Designing a minibinder against a histidine triad protein

A protein surface that mixes oily side chains, charged groups and exposed loop backbone poses an awkward chemical problem: a partner must cover the nonpolar parts without stranding polar atoms away from water. Here that surface belongs to a histidine triad (HIT) protein from Chloroflexota, and the partner is a helical minibinder of 93 residues. Every structure and binding verdict below comes from computation, not from experiment.

Target sequence: MTSVFTRIVRGEIPAFKLYEDELTLAFLDINPAARGHTLVIAKPELPGLLDLPPELVTATALTTQRVARAIVAALKPDGFNIIQNNGSAAGQVVFHFHIHIIPRWEGDRSVKLWRPGTATADDLRAVADEIIAHL

Starting binder: GEEEEKELRLKLKDAKKSLKKLKANRKGMREIVKESKDKEAAKEYVREMQLAALKRVYDLLMEIAENPKLREEAEKTAKEVLEEMEVVRKEFA

Predicted structure:
């Protein structure tokens, strides 16, 4: 099934496009968390980070940097978040790889930040060993 | 605590503001559909994005409603979110 982002790439649905090259497209989110909230997509329809070949990981990262630089110059935010969600538990709605660029201003509540937790050294060591075993 | 209630009241205020913005956005969503070459795809896009945003507001309100002091106001606003979801489903059917 063709994603709505693919339809935007094809020009079937309009978008406020900011940047486009052969592999990537950047356009404004229609329900922005903050002024200038932008999506950077890989043009091939792949659902998440783990599905991207290395050249698309590289291309989307570079487009994200280019567009973030332009956003900072134009809107002069106090900071910005780069967020990429994988799976519904992480808030992914469209299963076509996309990176959010969300401008931030001091005192805004545009993005909910996590609260720090705690862990023992033994738990951290065990988790690290489990993860390393799969690299 | 009184500080926890203050934080929840700020979240409630933010949720109400988000709902107001999402309601106001319907006009822009209609324009996206109107200008699309594939109007059925555009309706689906707009509907799904609006419903997802509204669901996030609803979930926050139900979290706030766990506090008895804020429950009535949070649930009233959550009902308004559900009503807006129905408006979106019908308008962009």
């Amino acid at each position: 099934m063709t994603s709505v982002f693919t339809r935007i790439v094809r020009g079937e649905i309009p978008a406020f496009k900011l940047y486009e090259d052969e592999l990537t497209l950047a356009f404004l989110d229609i329900n922005p968390a903050a002024r200038g909230h932008t999506l950077v997509i890989a043009k091939p329809e792949l659902p998440g980070l783990l599905d991207l070949p290395p050249e698309l990981v590289t291309a989307t990262a570079l487009t994200t940097q280019r567009v973030a630089r332009a956003i900072v110059a134009a809107l002069k935010p106090d900071g910005f978040n780069i967020i990429q969600n994988n799976g519904s538990a992480a808030g992914q709605v469209v299963f076509h790889f996309h990176i959010h660029i969300i401008p931030r201003w001091e005192g805004d509540r545009s993005v909910k930040l996590w609260r720090p937790g705690t862990a023992t050294a033994d738990d951290l060591r065990a988790v690290a060993d489990e993860i390393i075993a799969h690299l | 605590g009184e500080e926890e209630e203050k934080e929840l009241r700020l979240k409630l205020k933010d949720a109400k503001k988000s709902l107001k913005k999402l309601k106001a956005n319907r006009k822009g969503m209609r324009e996206i559909v109107k200008e699309s070459k594939d109007k059925e795809a555009a309706k689906e896009y707009v509907r799904e994005m609006q419903l997802a945003a509204l669901k996030r507001v609803y979930d926050l309100l139900m979290e706030i409603a766990e506090n008895p002091k804020l429950r009535e106001e949070a649930e009233k606003t959550a009902k308004e979110v559900l009503e807006e979801m129905e408006v979106v489903r019908k308008e962009f059917a």

At the start, the binder's first two helices cover a nonpolar patch that includes target I13, P14 and I30, while the loop between them forms backbone hydrogen bonds with target E12. Each step makes substitutions in the reference, meaning the best design so far, and is compared with it.

Step 1. What follows from K11->Y and E48->I? Binder K11, in the first helix, lies near the like-charged target K112, while E48, in the second, has no lasting target contact.

Prediction: The variant comes out far ahead and becomes the reference. Y11 rests against target R109 and K112, and I48 grazes target V4, V93 and V94. Relief of charge repulsion and a better match to nonpolar neighbours may both help, but their shares cannot be separated here.

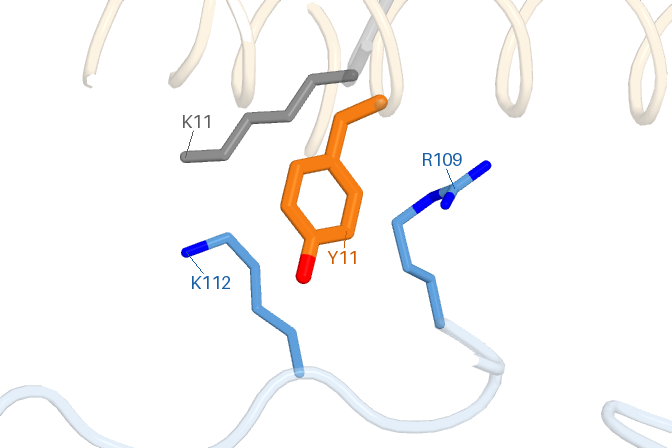
K11->Y beside target R109 and K112, with the old side chain gray, the new one orange and target residues blue. Only one of the repeated predictions is pictured each time, with dashes for its possible hydrogen bonds; a bond that most other predictions lack is treated as absent in the text.

Step 2. How does A42->G fare? This second-helix alanine makes only glancing contact with target I13.

Prediction: Glycine comes out ahead and is carried forward. It brushes target I13 just as alanine does, so the contacts do not explain the gain.

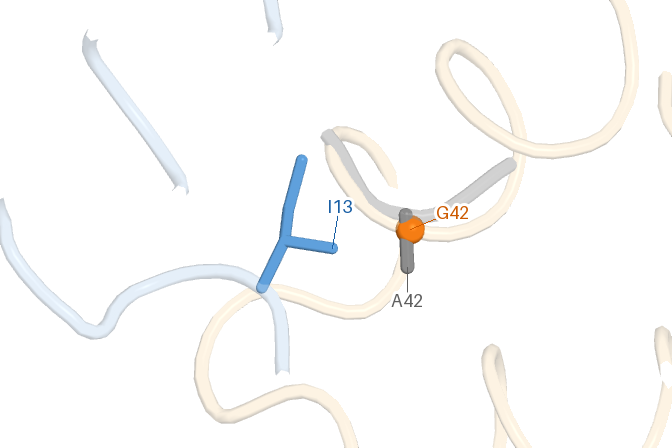
A42->G beside target I13.

Step 3. What do E44->I and L60->V do in the second helix? In the reference, E44 lies against target V4 and L60 against target K112.

Prediction: This pair comes out behind and is set aside. I44 only skims target V4, V60 has no stable partner, and binder Y11 loses its contact with target K112. Thinner packing at either position could be responsible.

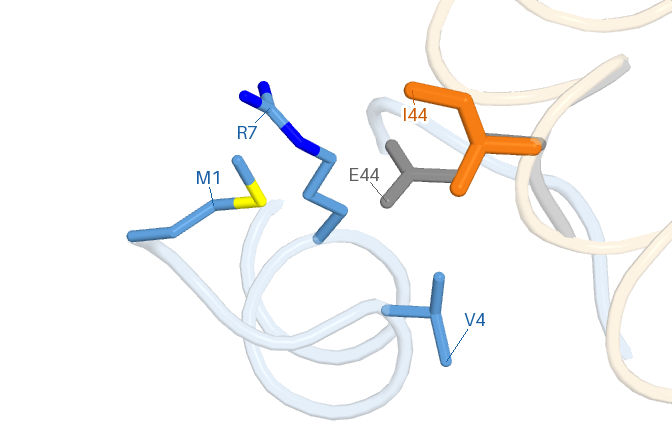
E44->I with target M1, V4 and R7.

Step 4. What happens with S36->Y? The serine sits in the binder's loop, lightly touching target E12, I13 and P14.

Prediction: Tyrosine lands far behind, and the serine stays. Y36 presses against target P14, but binder I32 loses its packing with target P14 and I30, and binder K37 loses its backbone hydrogen bond to target E12. The ring probably disturbs a close fit, and new salt bridges elsewhere do not compensate.

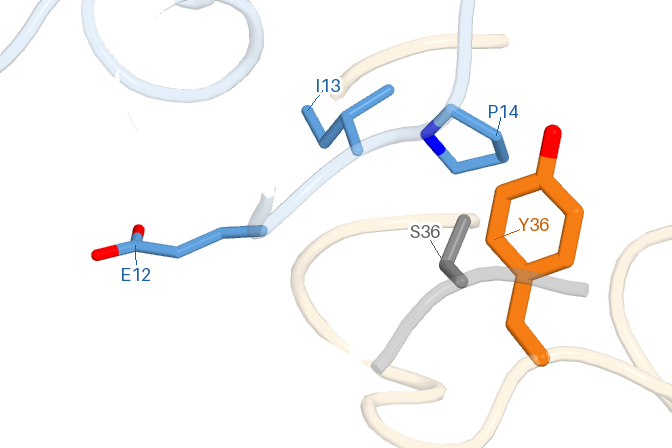
S36->Y with target E12, I13 and P14.

Step 5. Where do N25->L and I32->F, both in the first helix, leave the design? N25 now just brushes target I30 and N31, while I32 nestles against target P14 and I30.

Prediction: They leave it behind the reference, so neither is kept. L25 grazes only target N31, and F32 meets target I13 and P14 but not I30. Reduced cover of target I30 is a plausible cause, to which either substitution may contribute.

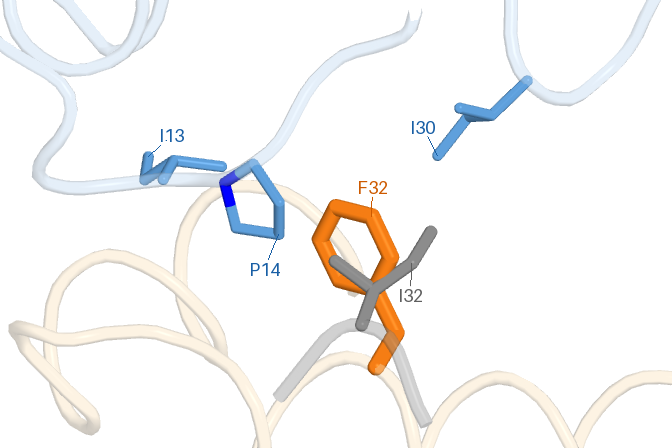
I32->F with target I13, P14 and I30.

Step 6. What is the effect of the charge reversal E35->K? E35, at the end of the first helix, has marginal contact with target P14.

Prediction: The two designs come out about level, and the reference keeps E35. Lysine has the same faint contact, suggesting that charge matters little at this edge of the interface.

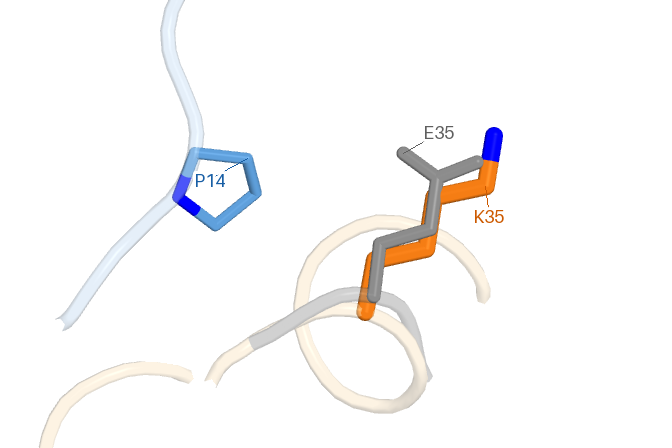
E35->K beside target P14.

Step 7. How do N25->S and G28->F fare together in the first helix? N25 lightly touches target I30 and N31, and G28 makes no consistent contact.

Prediction: The pair comes out ahead, and both join the reference. F28 lies against target F16 and I30, while S25 skims target N31. Binder M49 loses a backbone hydrogen bond to target N31, and binder L60 its contact with target K112. The new aromatic packing probably outweighs these losses, although F28 is not tested alone.

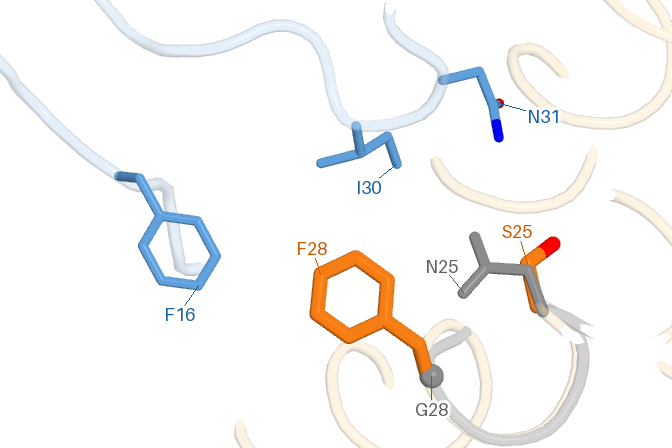
G28->F and N25->S with target F16, I30 and N31.

Step 8. What comes of L10->E and I48->E? L10, in the first helix, leans on target R109, and I48 grazes target V4, V93 and V94.

Prediction: The variant falls behind and is dropped. E10 keeps the contact with target R109 and adds a salt bridge to it, E48 sits against target V4, and binder K37 no longer rests against target E12. Returning a charge to the valines may cost more than the bridge earns. That would agree with step 1, though neither step isolates position 48.

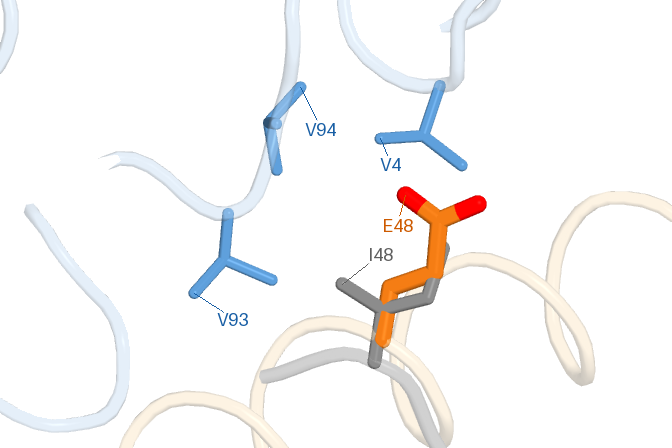
I48->E with target V4, V93 and V94.

Step 9. What about Y11->L with L82->E? Y11 contacts target R109 and K112, whereas L82, in the third helix, has no regular target partner.

Prediction: The result is roughly a tie, leaving the reference unchanged. L11 touches only target R109, binder L10 loses its contact with that arginine, and E82 stays off the interface. An aromatic ring therefore seems dispensable at position 11.

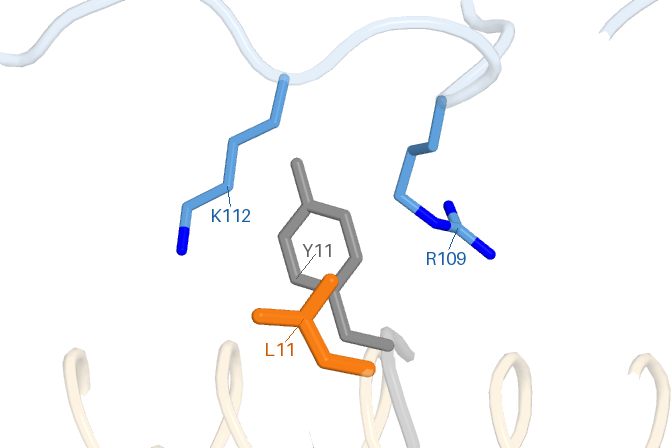
Y11->L with target R109 and K112.

Step 10. How does the design respond to S36->V and E44->L? Loop residue S36 skims target E12, I13 and P14, and E44 rests on target V4.

Prediction: It comes out far behind, and both substitutions are discarded. L44 retains the contact with target V4. V36 settles against target P14, while binder I32 loses that proline and binder F28 loses target F16 and I30. The resemblance to step 4 points to crowding at position 36, without excluding a cost from L44.

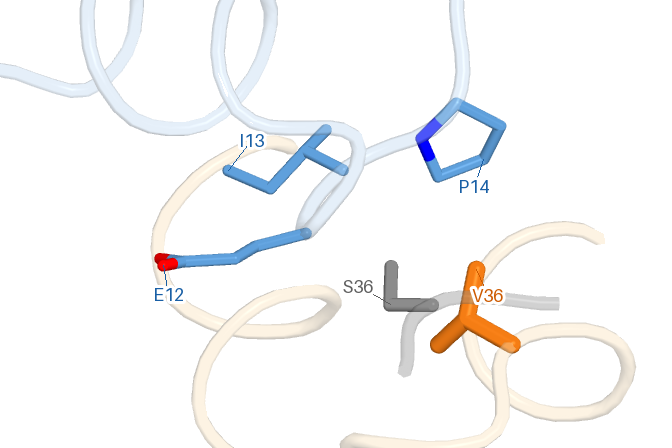
S36->V with target E12, I13 and P14.

Step 11. What results from S36->L with Q50->H? S36 lightly contacts target E12, I13 and P14, and Q50, in the second helix, hydrogen bonds to target N31.

Prediction: The reference holds, with this variant far behind. L36 meets target P14, H50 lacks the hydrogen bond, and binder F28 and M29 both come away from target I30, with F28 also leaving target F16. Bulk in the loop may unseat the first helix, and the missing bond could add to the cost.

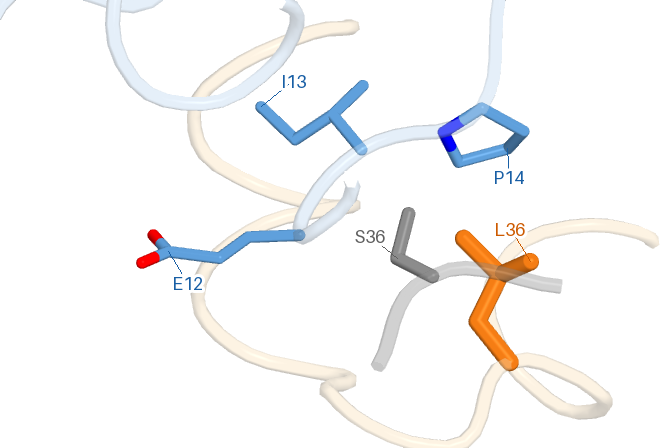
S36->L with target E12, I13 and P14.

Step 12. How does G42->F compare? The glycine carried since step 2 only just reaches target I13.

Prediction: Phenylalanine comes out far behind, so glycine remains. F42 gains contact with target P14, but binder I32 loses it, and binder F28 parts from target F16 and I30. With glycine ahead of alanine and far ahead of phenylalanine, this position appears to have very little room.

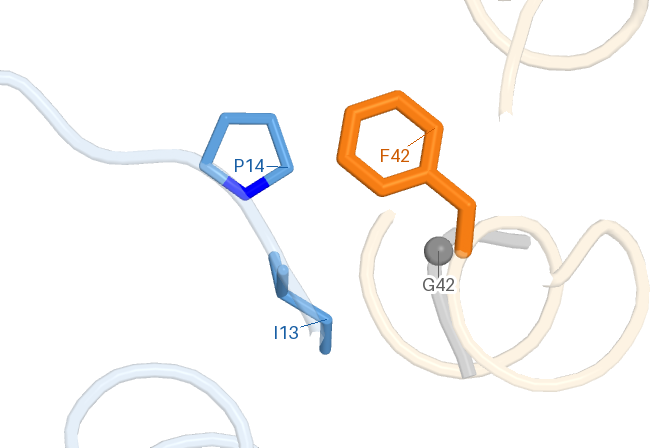
G42->F with target I13 and P14.

Step 13. What does Q50->N do? It shortens the side chain of the binder residue that hydrogen bonds to target N31.

Prediction: Asparagine finishes about even, and Q50 stays. N50 still engages target N31, now by a hydrogen bond involving backbone, which may be why either amide serves.

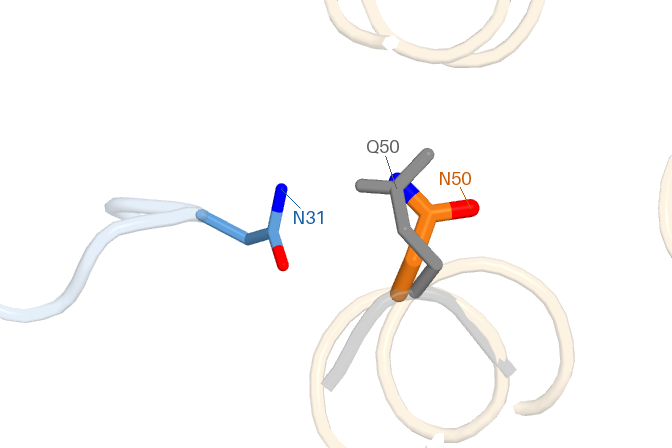
Q50->N beside target N31.

Step 14. Where do A41->Q and M49->Q place the design? In the second helix, A41 fits against target R7 and I13, and M49 against target I30.

Prediction: It comes out behind, and neither substitution is adopted. Both glutamines keep those contacts, and Q41 adds a hydrogen bond to target R7. However, binder D38 loses its salt bridge to that arginine and its backbone hydrogen bond to target E12. Q41 may compete with the loop, or the polar Q49 may suit target I30 less well.

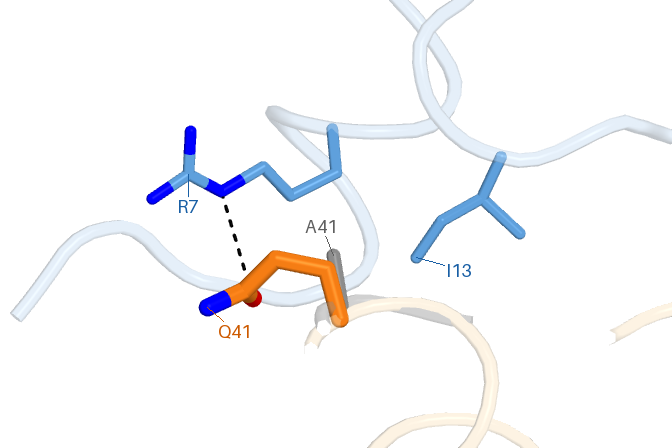
A41->Q with target R7 and I13.

Step 15. What follows from M49->T and Q50->Y? M49 covers target I30, and Q50 hydrogen bonds to target N31.

Prediction: Together they come out behind, and the reference stands. T49 hydrogen bonds to target N31 but gives up target I30, as does binder I32, while Y50 merely brushes target N31. The new polar contact apparently cannot repay the lost packing and the loss of Q50's bond.

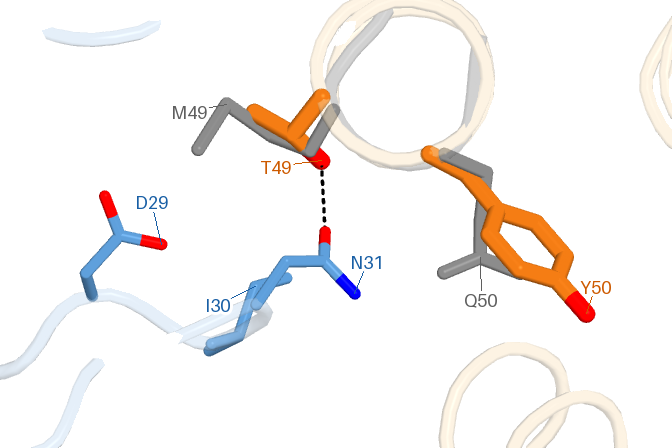
M49->T and Q50->Y with target D29, I30 and N31.

Step 16. How do S36->M and M49->S fare? S36 grazes target E12, I13 and P14, and M49 lies against target I30.

Prediction: This variant ends up far behind and is not kept. S49 maintains contact with target I30 and hydrogen bonds to target N31. M36 takes up target P14 as binder I32 loses it, and binder F28 leaves target F16 and I30. The pattern again suggests crowding at position 36, though S49 may contribute.

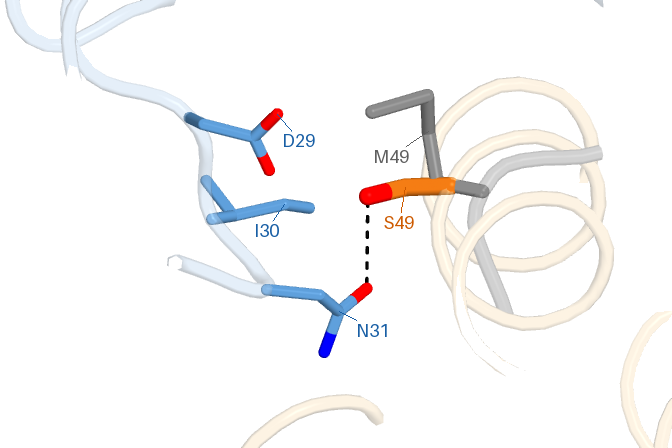
M49->S with target D29, I30 and N31.

The best design overall is the reference from step 7, carrying K11->Y, N25->S, G28->F, A42->G and E48->I. It comes out far ahead of the start in the prediction, and its interface is modelled with confidence.

Final binder: GEEEEKELRLYLKDAKKSLKKLKASRKFMREIVKESKDKEAGKEYVRIMQLAALKRVYDLLMEIAENPKLREEAEKTAKEVLEEMEVVRKEFA

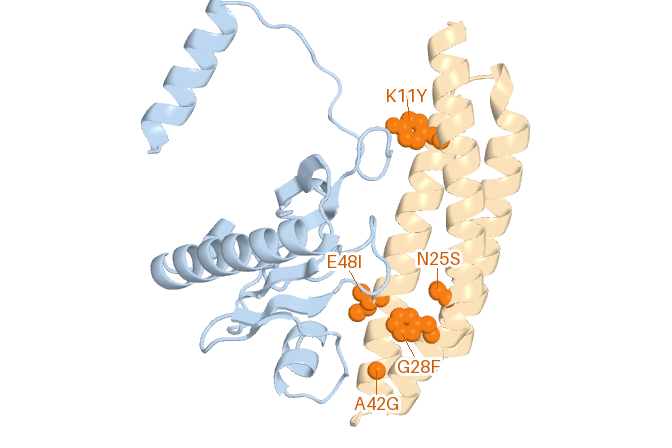
The final complex, with the target pale blue, the binder pale orange and side chains that differ from the start as orange spheres.

The predictions favor a binder that keeps the target's nonpolar patch covered. Binder F28, M29, I32, Y45 and M49 converge on target I30, with F28 also reaching target F16, I32 reaching target P14, and Y45 spanning target V4, I8 and I13. Hydrophobic or aromatic side chains suit these positions. Every variant with a polar residue at 49 falls behind, though always alongside another substitution.

Around this core, the favored design keeps backbone hydrogen bonds from binder K37 and D38 to target E12, and an amide at 50 facing target N31. Binder D14, D38 and E63 form salt bridges with target R109, R7 and K112, respectively. Paired substitutions suggest an uncharged residue such as tyrosine or leucine at binder position 11, and a nonpolar one at 48.

Near the binder's loop, the predictions favor small residues: serine at 36, glycine at 42 and, less certainly, alanine at 41. The clearest thing to avoid is bulk at 36 or 42, where a new contact with target P14 comes with lost packing along the first helix and much weaker predicted binding.